# Designing a minibinder against CriR

The target is the transcriptional regulator CriR from Enterobacterales, possibly just one domain of it.

Target sequence: MTEPLTLLIVEDETLLAEMHAEYIRHIPGFKQIWLAGNLAQARMMIDRFKPGLILLDNYLPDGKGITLLHELMQSRYPGGVVFTTAASDMETVAEAVT

Starting binder sequence: PNNNNIFIVLAILYKVLMRKLLRRRLRGKKTEKEEEEVKKLEKMAIIVIQLIVDAYRNGEEDDEEFLEEKVKEIMEELEELEEEEEEEEQ

In silico complex, binder last:
Amino acid sequence: MTEPLTLLIVEDETLLAEMHAEYIRHIPGFKQIWLAGNLAQARMMIDRFKPGLILLDNYLPDGKGITLLHELMQSRYPGGVVFTTAASDMETVAEAVT
Amino acid sequence: PNNNNIFIVLAILYKVLMRKLLRRRLRGKKTEKEEEEVKKLEKMAIIVIQLIVDAYRNGEEDDEEFLEEKVKEIMEELEELEEEEEEEEQ
């Protein structure tokens, strides 16, 4: 049995964030999707709603998403984090792998 | 949770596809060929995000070779689509 997923999209480009939500709503099992445009909003929504999956961009107006990723790993956040950065940020990708 | 190489590759591929789709939406008018290209890109993006979700739900039980082959197929199709786009512009 598949449990319903809830999703937080962390992306500062509003149209892109809405496109993520548009396409993901076609996937069965997503019950709720939230959008956060910066790290401060993302942290508040993670604490409040405990999303099961987080799509996290690295470049946000108030800092780099990798800092939030490290915080979630350090706290052993039970939800999944999908780090959606540009391929040109290879050091960030390598760090996430190790 | 987010530690597999293939999971990271899927996330990057998804971002690339979504940025390409964003560019198409910002262009405004579309020919029939451009609409077909958008639908191909949408199909790819939906396949990739579905693979990511499935990998998350199944944990690390999924066949990594299967996922790597799907990524390879999508990247090849994406490259072909980009070559066609360049010919049309130039």
């Amino acid at each position: 049995m598949t449990e319903p997923l809830t999703l937080l999209i962390v992306e500062d480009e509003t149209l892109l964030a809405e496109m993520h939500a548009e396409y993901i709503r076609h996937i069965p099992g997503f019950k709720q999707i939230w959008l956060a445009g910066n790290l401060a909003q993302a942290r508040m929504m993670i604490d409040r709603f405990k999303p099961g999956l987080i799509l996290l961009d690295n470049y946000l107006p108030d800092g780099k998403g990798i800092t939030l990723l490290h915080e979630l790993m350090q706290s052993r956040y039970p939800g999944g984090v999908v780090f959606t950065t540009a391929a040109s940020d290879m050091e960030t990708v390598a760090e996430a792998v190790t | 949770p987010n530690n597999n190489n293939i999971f990271i590759v899927l996330a990057i591929l998804y971002k690339v596809l979504m940025r390409k789709l964003l560019r198409r939406r910002l262009r405004g008018k579309k020919t029939e060929k451009e609409e077909e290209e958008v639908k191909k890109l949408e199909k790819m993006a939906i396949i990739v995000i579905q693979l990511i979700v499935d990998a998350y739900r199944n944990g690390e039980e999924d066949d990594e070779e299967f996922l790597e082959e799907k990524v390879k197929e999508i990247m090849e199709e994406l490259e072909e689509l980009e070559e066609e786009e360049e010919e049309e512009e130039q």

All structures and changes in binding here come from a computational model that scores predicted interfaces, and none is measured.

## Lys15→Asn + Gln50→Met

The binder's Lys15 forms salt bridges with target Glu11 and Asp57 and touches Thr84, while its Gln50 rests on target Ile27. What happens when they become asparagine and methionine?

Predicted affinity is essentially unchanged, so the starting design remains the incumbent, the best so far. Asn15 touches target Thr85 and Met50 keeps the Ile27 contact. The salt bridges seem dispensable, unless methionine offsets their loss.

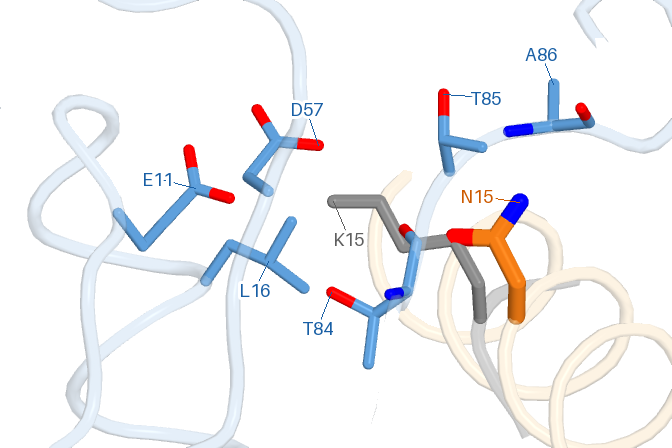
Lys15→Asn near target Glu11, Asp57, Thr84 and Thr85, with the old side chain gray, the new one orange and target residues blue. Only one of the repeated predictions is pictured each time, with dashes for its possible hydrogen bonds; the text follows the consensus of the predictions, so the two can differ.

## Tyr14→Arg + Lys15→Glu

Binder Tyr14 lies against target His20 and hydrogen-bonds to it, and Lys15 pairs with two target acids. How do arginine and a reversed charge compare?

The candidate ties with the incumbent, which stays. Arg14 keeps the His20 contacts and adds a hydrogen bond to target Thr84. Glu15 touches Thr84 and Ser88 but sits near the like-charged Asp57, so gains and costs may cancel.

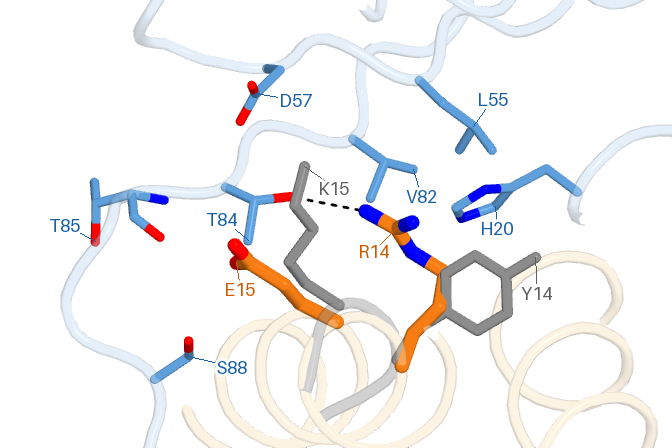
Tyr14→Arg + Lys15→Glu near target His20, Asp57, Thr84 and Ser88.

## Lys15→Asn + Tyr56→Leu

Binder Tyr56 covers target Leu53 and Gly80. What follows if it becomes leucine while the salt-bridging Lys15 becomes asparagine?

By the score the two designs are about level, and the incumbent stands. Asn15 hydrogen-bonds to the backbone of target Thr85, while Leu56 retains only Gly80. Again, the lysine's charge appears unnecessary in this design.

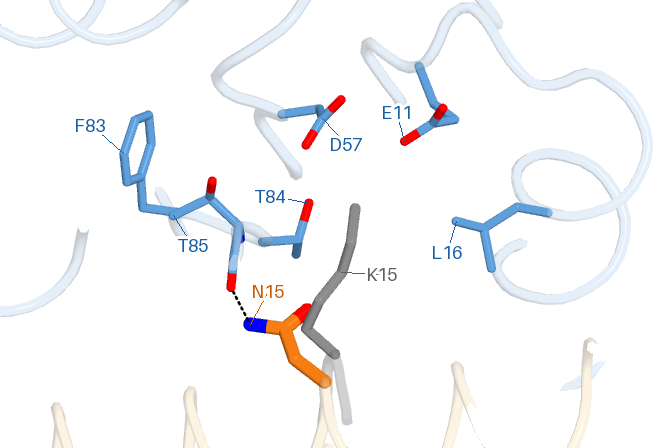
Lys15→Asn near target Glu11, Asp57, Thr84 and Thr85.

## Ala11→Ser + Val53→Asp

Binder Ala11 grazes target Val82, Phe83 and Thr84, and Val53 nestles against target Ile27 and Phe30. What do two polar replacements do?

Predicted affinity is far lower. Ser11 gains a hydrogen bond to the Phe83 backbone, but Asp53 loses Ile27 and lies against Phe30. The likely cost is taking a carboxylate out of water and placing it on a hydrophobic surface.

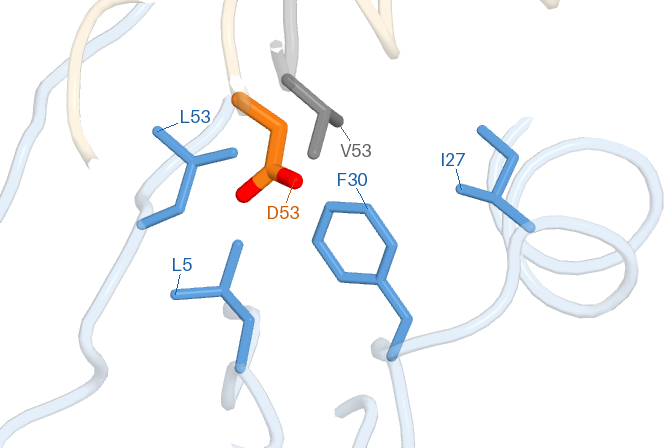
Val53→Asp among target Leu5, Ile27, Phe30 and Leu53.

## Ile49→Phe + Val53→Ala

Binder Ile49 contacts target Ile24 and Ile27, one helical turn from Val53, which meets Ile27 and Phe30. How does enlarging one and shrinking the other fare?

This candidate outperforms in silico and becomes the incumbent, carrying both mutations forward. Phe49 keeps the old contacts and reaches target Leu7, Phe30, Leu53 and Leu55, while Ala53 still touches Phe30. The ring probably fills a hydrophobic pocket, with alanine making room, though neither mutation is tested alone.

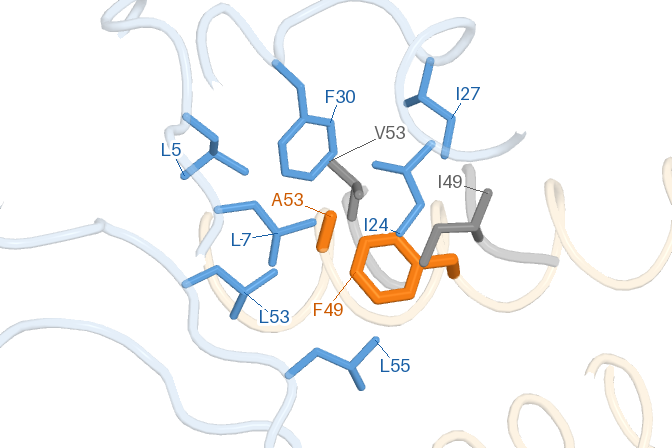
Ile49→Phe + Val53→Ala among target Leu7, Ile24, Ile27, Phe30, Leu53 and Leu55.

## Lys15→Leu + Ile46→Leu

In the incumbent, Lys15 pairs with target Asp57 and touches Thr84, and Ile46 sits on target Tyr23 and Ile27. What does leucine do at both positions?

The result is far inferior by the score. Leu15 keeps only Thr84, Leu46 loses Tyr23, and binder Tyr56 gives up its backbone hydrogen bonds to the target. Since earlier replacements of Lys15 were tolerated, the changed branching at position 46 may matter more.

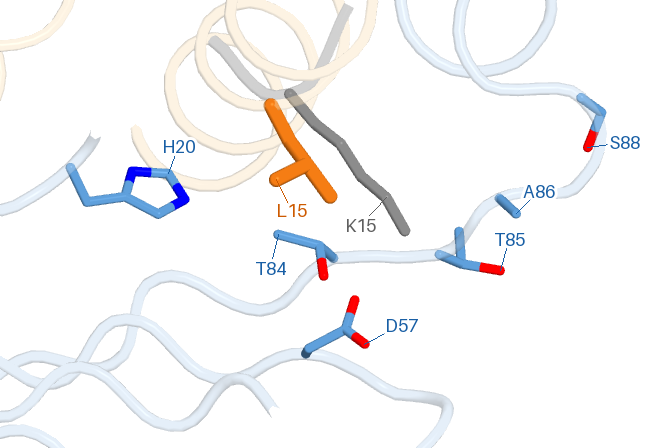
Lys15→Leu near target Asp57 and Thr84.

## Ile12→Val + Glu42→Tyr

Binder Ile12 touches target Ser88 and Val93, while Glu42 lies against target Tyr23 and hydrogen-bonds to it. How do valine and tyrosine compare?

Predicted affinity falls sharply. Val12 keeps only Val93, and Tyr42 touches Tyr23 without the hydrogen bond. Glutamate may be the better partner for that tyrosine's hydroxyl, but the shorter side chain at position 12 could share the blame.

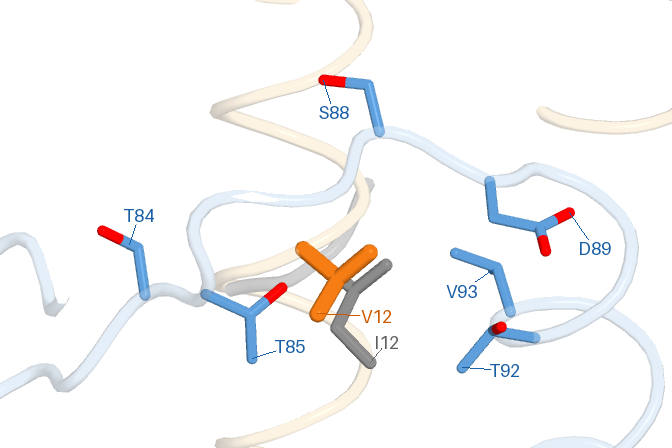
Ile12→Val near target Ser88 and Val93.

## Arg25→Met + Val71→Leu

Binder Arg25 lies along target Leu15 and Met19, forms a salt bridge with Glu22 and hydrogen-bonds to Tyr23. Binder Val71 touches target Val97. What happens with methionine and leucine?

The candidate underperforms badly in silico. Leu71 keeps Val97, but Met25 retains only Met19, and binder Phe49 loses target Leu53 and Leu55. Methionine can mimic arginine's nonpolar stem but not its charged tip, which plausibly explains much of the drop.

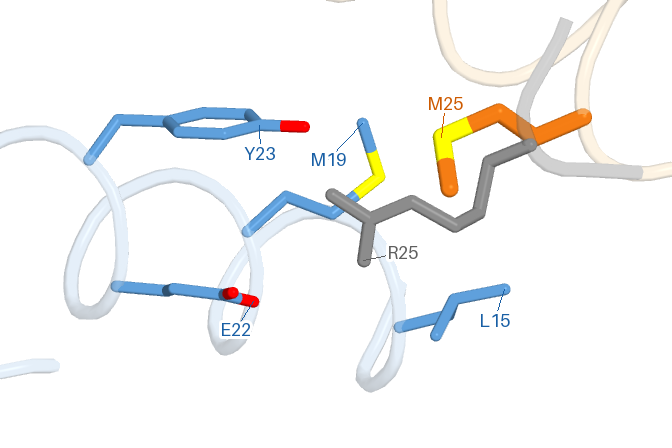
Arg25→Met near target Leu15, Met19, Glu22 and Tyr23.

## Ile8→Ala + Leu22→Tyr

Binder Ile8 has no lasting target contact in the incumbent, whereas Leu22 rests on target Leu15, Leu16 and Met19. What do alanine and tyrosine bring?

Predicted affinity is higher, and this candidate takes over as the incumbent with both mutations. Tyr22 preserves leucine's contacts and extends to target Glu13, while Ala8 stays clear of the target. Wider coverage by the ring is the likelier cause, although alanine could help indirectly.

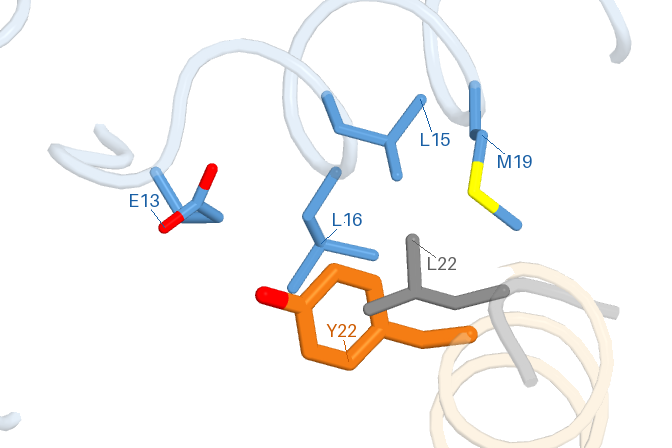
Leu22→Tyr against target Glu13, Leu15, Leu16 and Met19.

## Met18→Pro + Ala53→Val

Binder Met18 sits among target Leu16, Met19, His20 and Tyr23, and Ala53 touches target Phe30. What results from proline at the first and a return to valine at the second?

The candidate is greatly inferior by the score, and the model cannot place it reliably on the target. Proline lacks the backbone amide hydrogen that a helix needs and probably distorts the binder's first helix. Valine, tolerated beside Ile49, might also crowd Phe49.

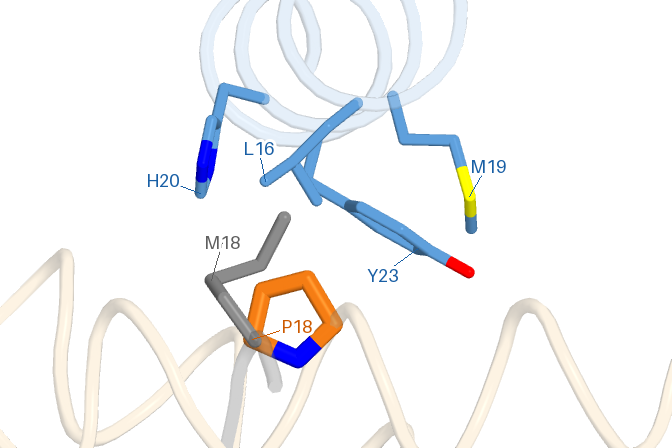
Met18→Pro with target Leu16, Met19, His20 and Tyr23.

## Ala11→Ile + Lys15→Ala

Binder Ala11 only brushes target Val82, and Lys15 now touches just Thr84. What is the effect of moving bulk from position 15 to position 11?

It underperforms the incumbent in silico. Ile11 settles against Val82, but Ala15 makes no lasting contact, and binder Phe49 loses target Leu7. The added bulk may nudge the binder out of its fit, or the Thr84 contact may be missed.

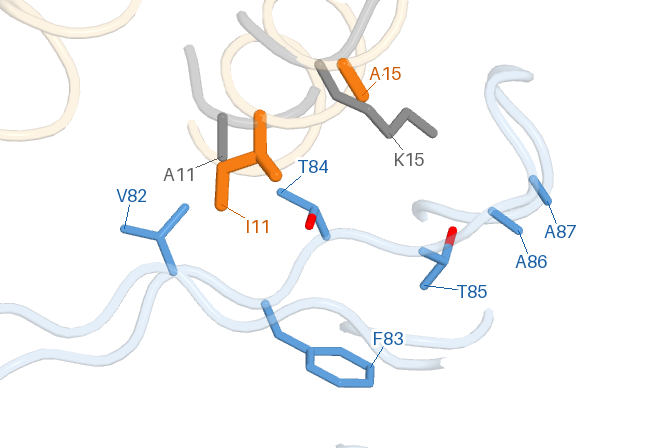
Ala11→Ile + Lys15→Ala near target Val82 and Thr84.

## Phe49→Val + Gln50→Glu

Binder Phe49 occupies the pocket lined by target Leu7, Ile24, Ile27, Phe30, Leu53 and Leu55, with Gln50 alongside on Ile27. How do valine and glutamate fare?

Predicted affinity is much lower. Val49 reaches none of those leucines, and binder Ile46 loses target Tyr23 and His26. An underfilled pocket is the probable reason, though Glu50 also brings a charge against Ile27.

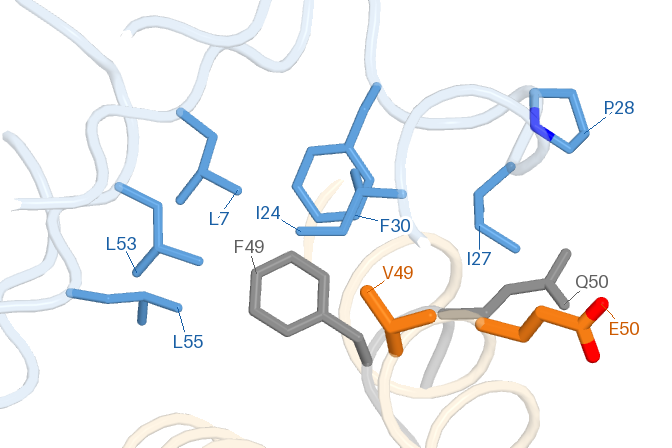
Phe49→Val + Gln50→Glu among target Leu7, Ile24, Ile27, Phe30, Leu53 and Leu55.

## Lys15→Gln + Phe49→Asn

Binder Lys15 touches target Thr84, and Phe49 sits in the hydrophobic pocket. What happens when both become amides?

In silico the candidate underperforms by a wide margin, with no dependable binding arrangement. Asparagine is small and polar, a poor match for the pocket. It is the likelier culprit, given that an amide at position 15 was tolerated earlier.

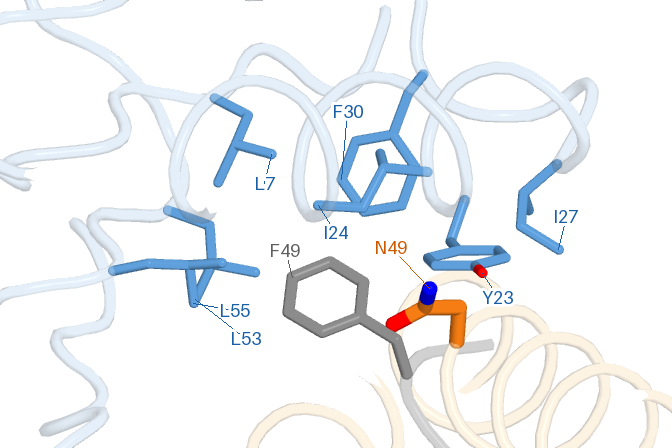
Phe49→Asn with target Leu7, Ile24, Ile27, Phe30, Leu53 and Leu55.

## Arg25→Pro + Ile46→Val

Binder Arg25 engages target Leu15, Met19, Glu22 and Tyr23, while Ile46 touches Tyr23, His26 and Ile27. What do proline and valine do here?

The score rates this candidate far inferior. Pro25 holds no stable target contact, and Val46 loses His26. Removing arginine's polar bonds probably hurts again, perhaps compounded by proline straining the helix.

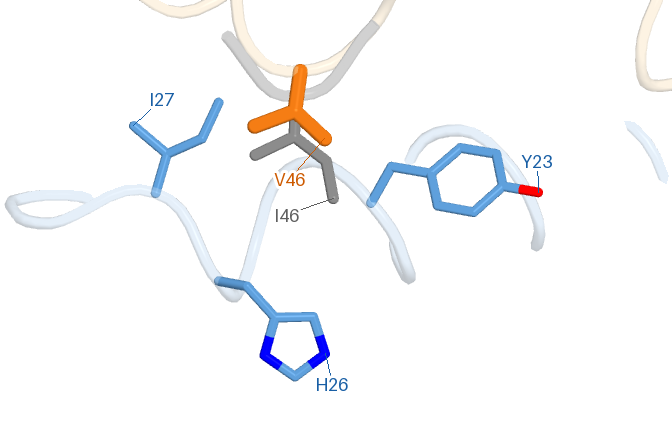
Ile46→Val near target Tyr23, His26 and Ile27.

## Pro1→Asp + Leu21→Tyr

Binder Pro1 lies in a loop with no lasting target contact, and Leu21 leans on target Tyr23. How do aspartate and tyrosine compare?

Predicted affinity drops steeply. Asp1 remains free and Tyr21 still meets Tyr23, but the binder shifts, and its Met18 loses target Met19 and His20. The ring may be too bulky for this spot, forcing the helix to move.

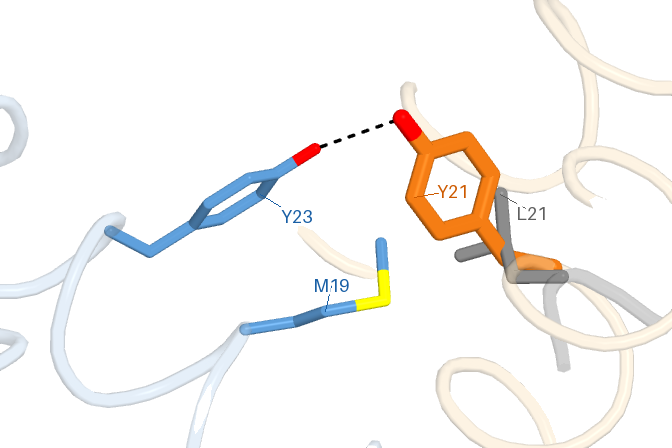
Leu21→Tyr near target Met19 and Tyr23.

## Met18→Ala + Arg57→Glu

Binder Met18 contacts target Leu16, Met19, His20 and Tyr23, and Arg57 lies against target Thr2 and Leu5. What follows from shortening one and reversing the other's charge?

The candidate is inferior by the score. Ala18 merely skims Met19 and His20, and Glu57 keeps only Thr2. Both mutations remove nonpolar contact, so either could account for the decline.

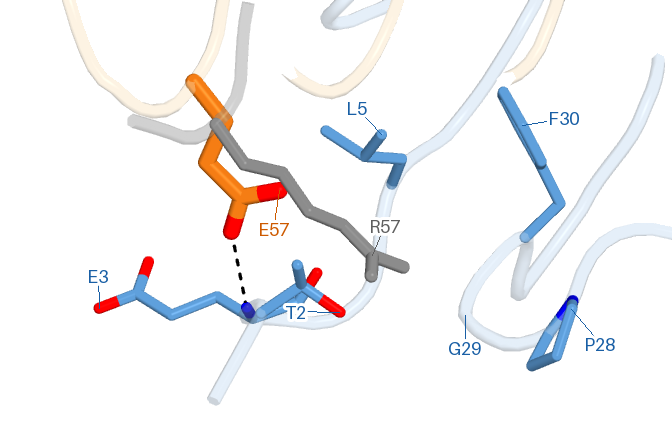
Arg57→Glu near target Thr2, Glu3 and Leu5.

## Arg25→Met + Glu42→Asn

Binder Arg25 and Glu42 both hydrogen-bond to target Tyr23, and Arg25 also pairs with target Glu22. What happens with methionine and asparagine in their places?

Predicted affinity is far lower, and no trustworthy pose emerges. Methionine cannot form the salt bridge, and asparagine is shorter than glutamate and uncharged. The polar network around Tyr23 presumably comes apart, consistent with earlier losses at both positions.

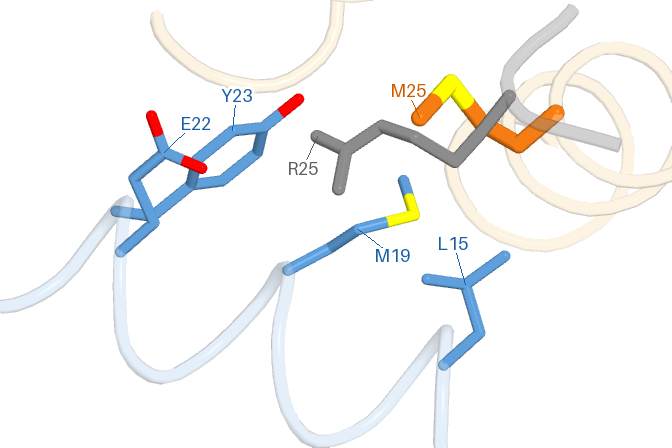
Arg25→Met with target Leu15, Met19, Glu22 and Tyr23.

## The best design and what CriR favors

The overall best carries Ile8→Ala + Leu22→Tyr + Ile49→Phe + Val53→Ala. It is far superior to the starting design by the score, and its interface is predicted with confidence.

Final binder sequence: PNNNNIFAVLAILYKVLMRKLYRRRLRGKKTEKEEEEVKKLEKMAIIVFQLIADAYRNGEEDDEEFLEEKVKEIMEELEELEEEEEEEEQ

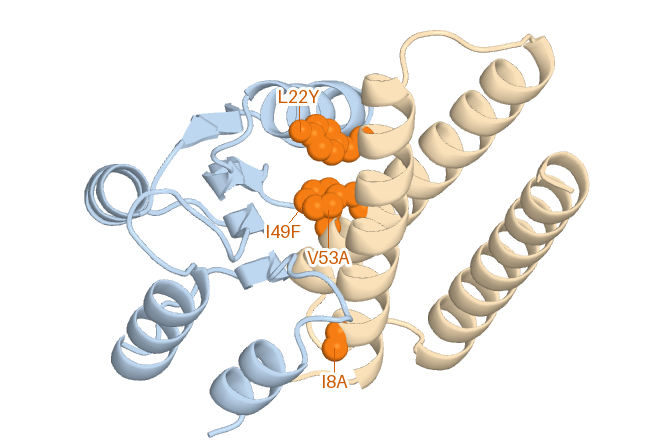
The whole final complex, with the target pale blue, the binder pale orange and side chains that differ from the start as orange spheres.

The predictions favor a large aromatic side chain at binder position 49, filling the pocket of target Leu7, Ile24, Ile27, Phe30, Leu53 and Leu55, with a small nonpolar neighbor at 53. Along the target helix, they favor binder tyrosine at 22 over Leu15, Leu16 and Met19, methionine at 18, leucine at 21 and isoleucine at 46. The polar contacts that appear most valuable are binder Arg25 with target Glu22 and Tyr23, and binder Glu42 with Tyr23. Binder positions 14, 15 and 56 look more flexible, at least in the starting design.

Because mutations come in pairs, each preference is an inference. The predictions argue against small or polar residues at binder position 49, an acid at 53, extra bulk at 21 and perhaps 11, proline in the contacting helix, and any loss of the polar bonds around target Tyr23.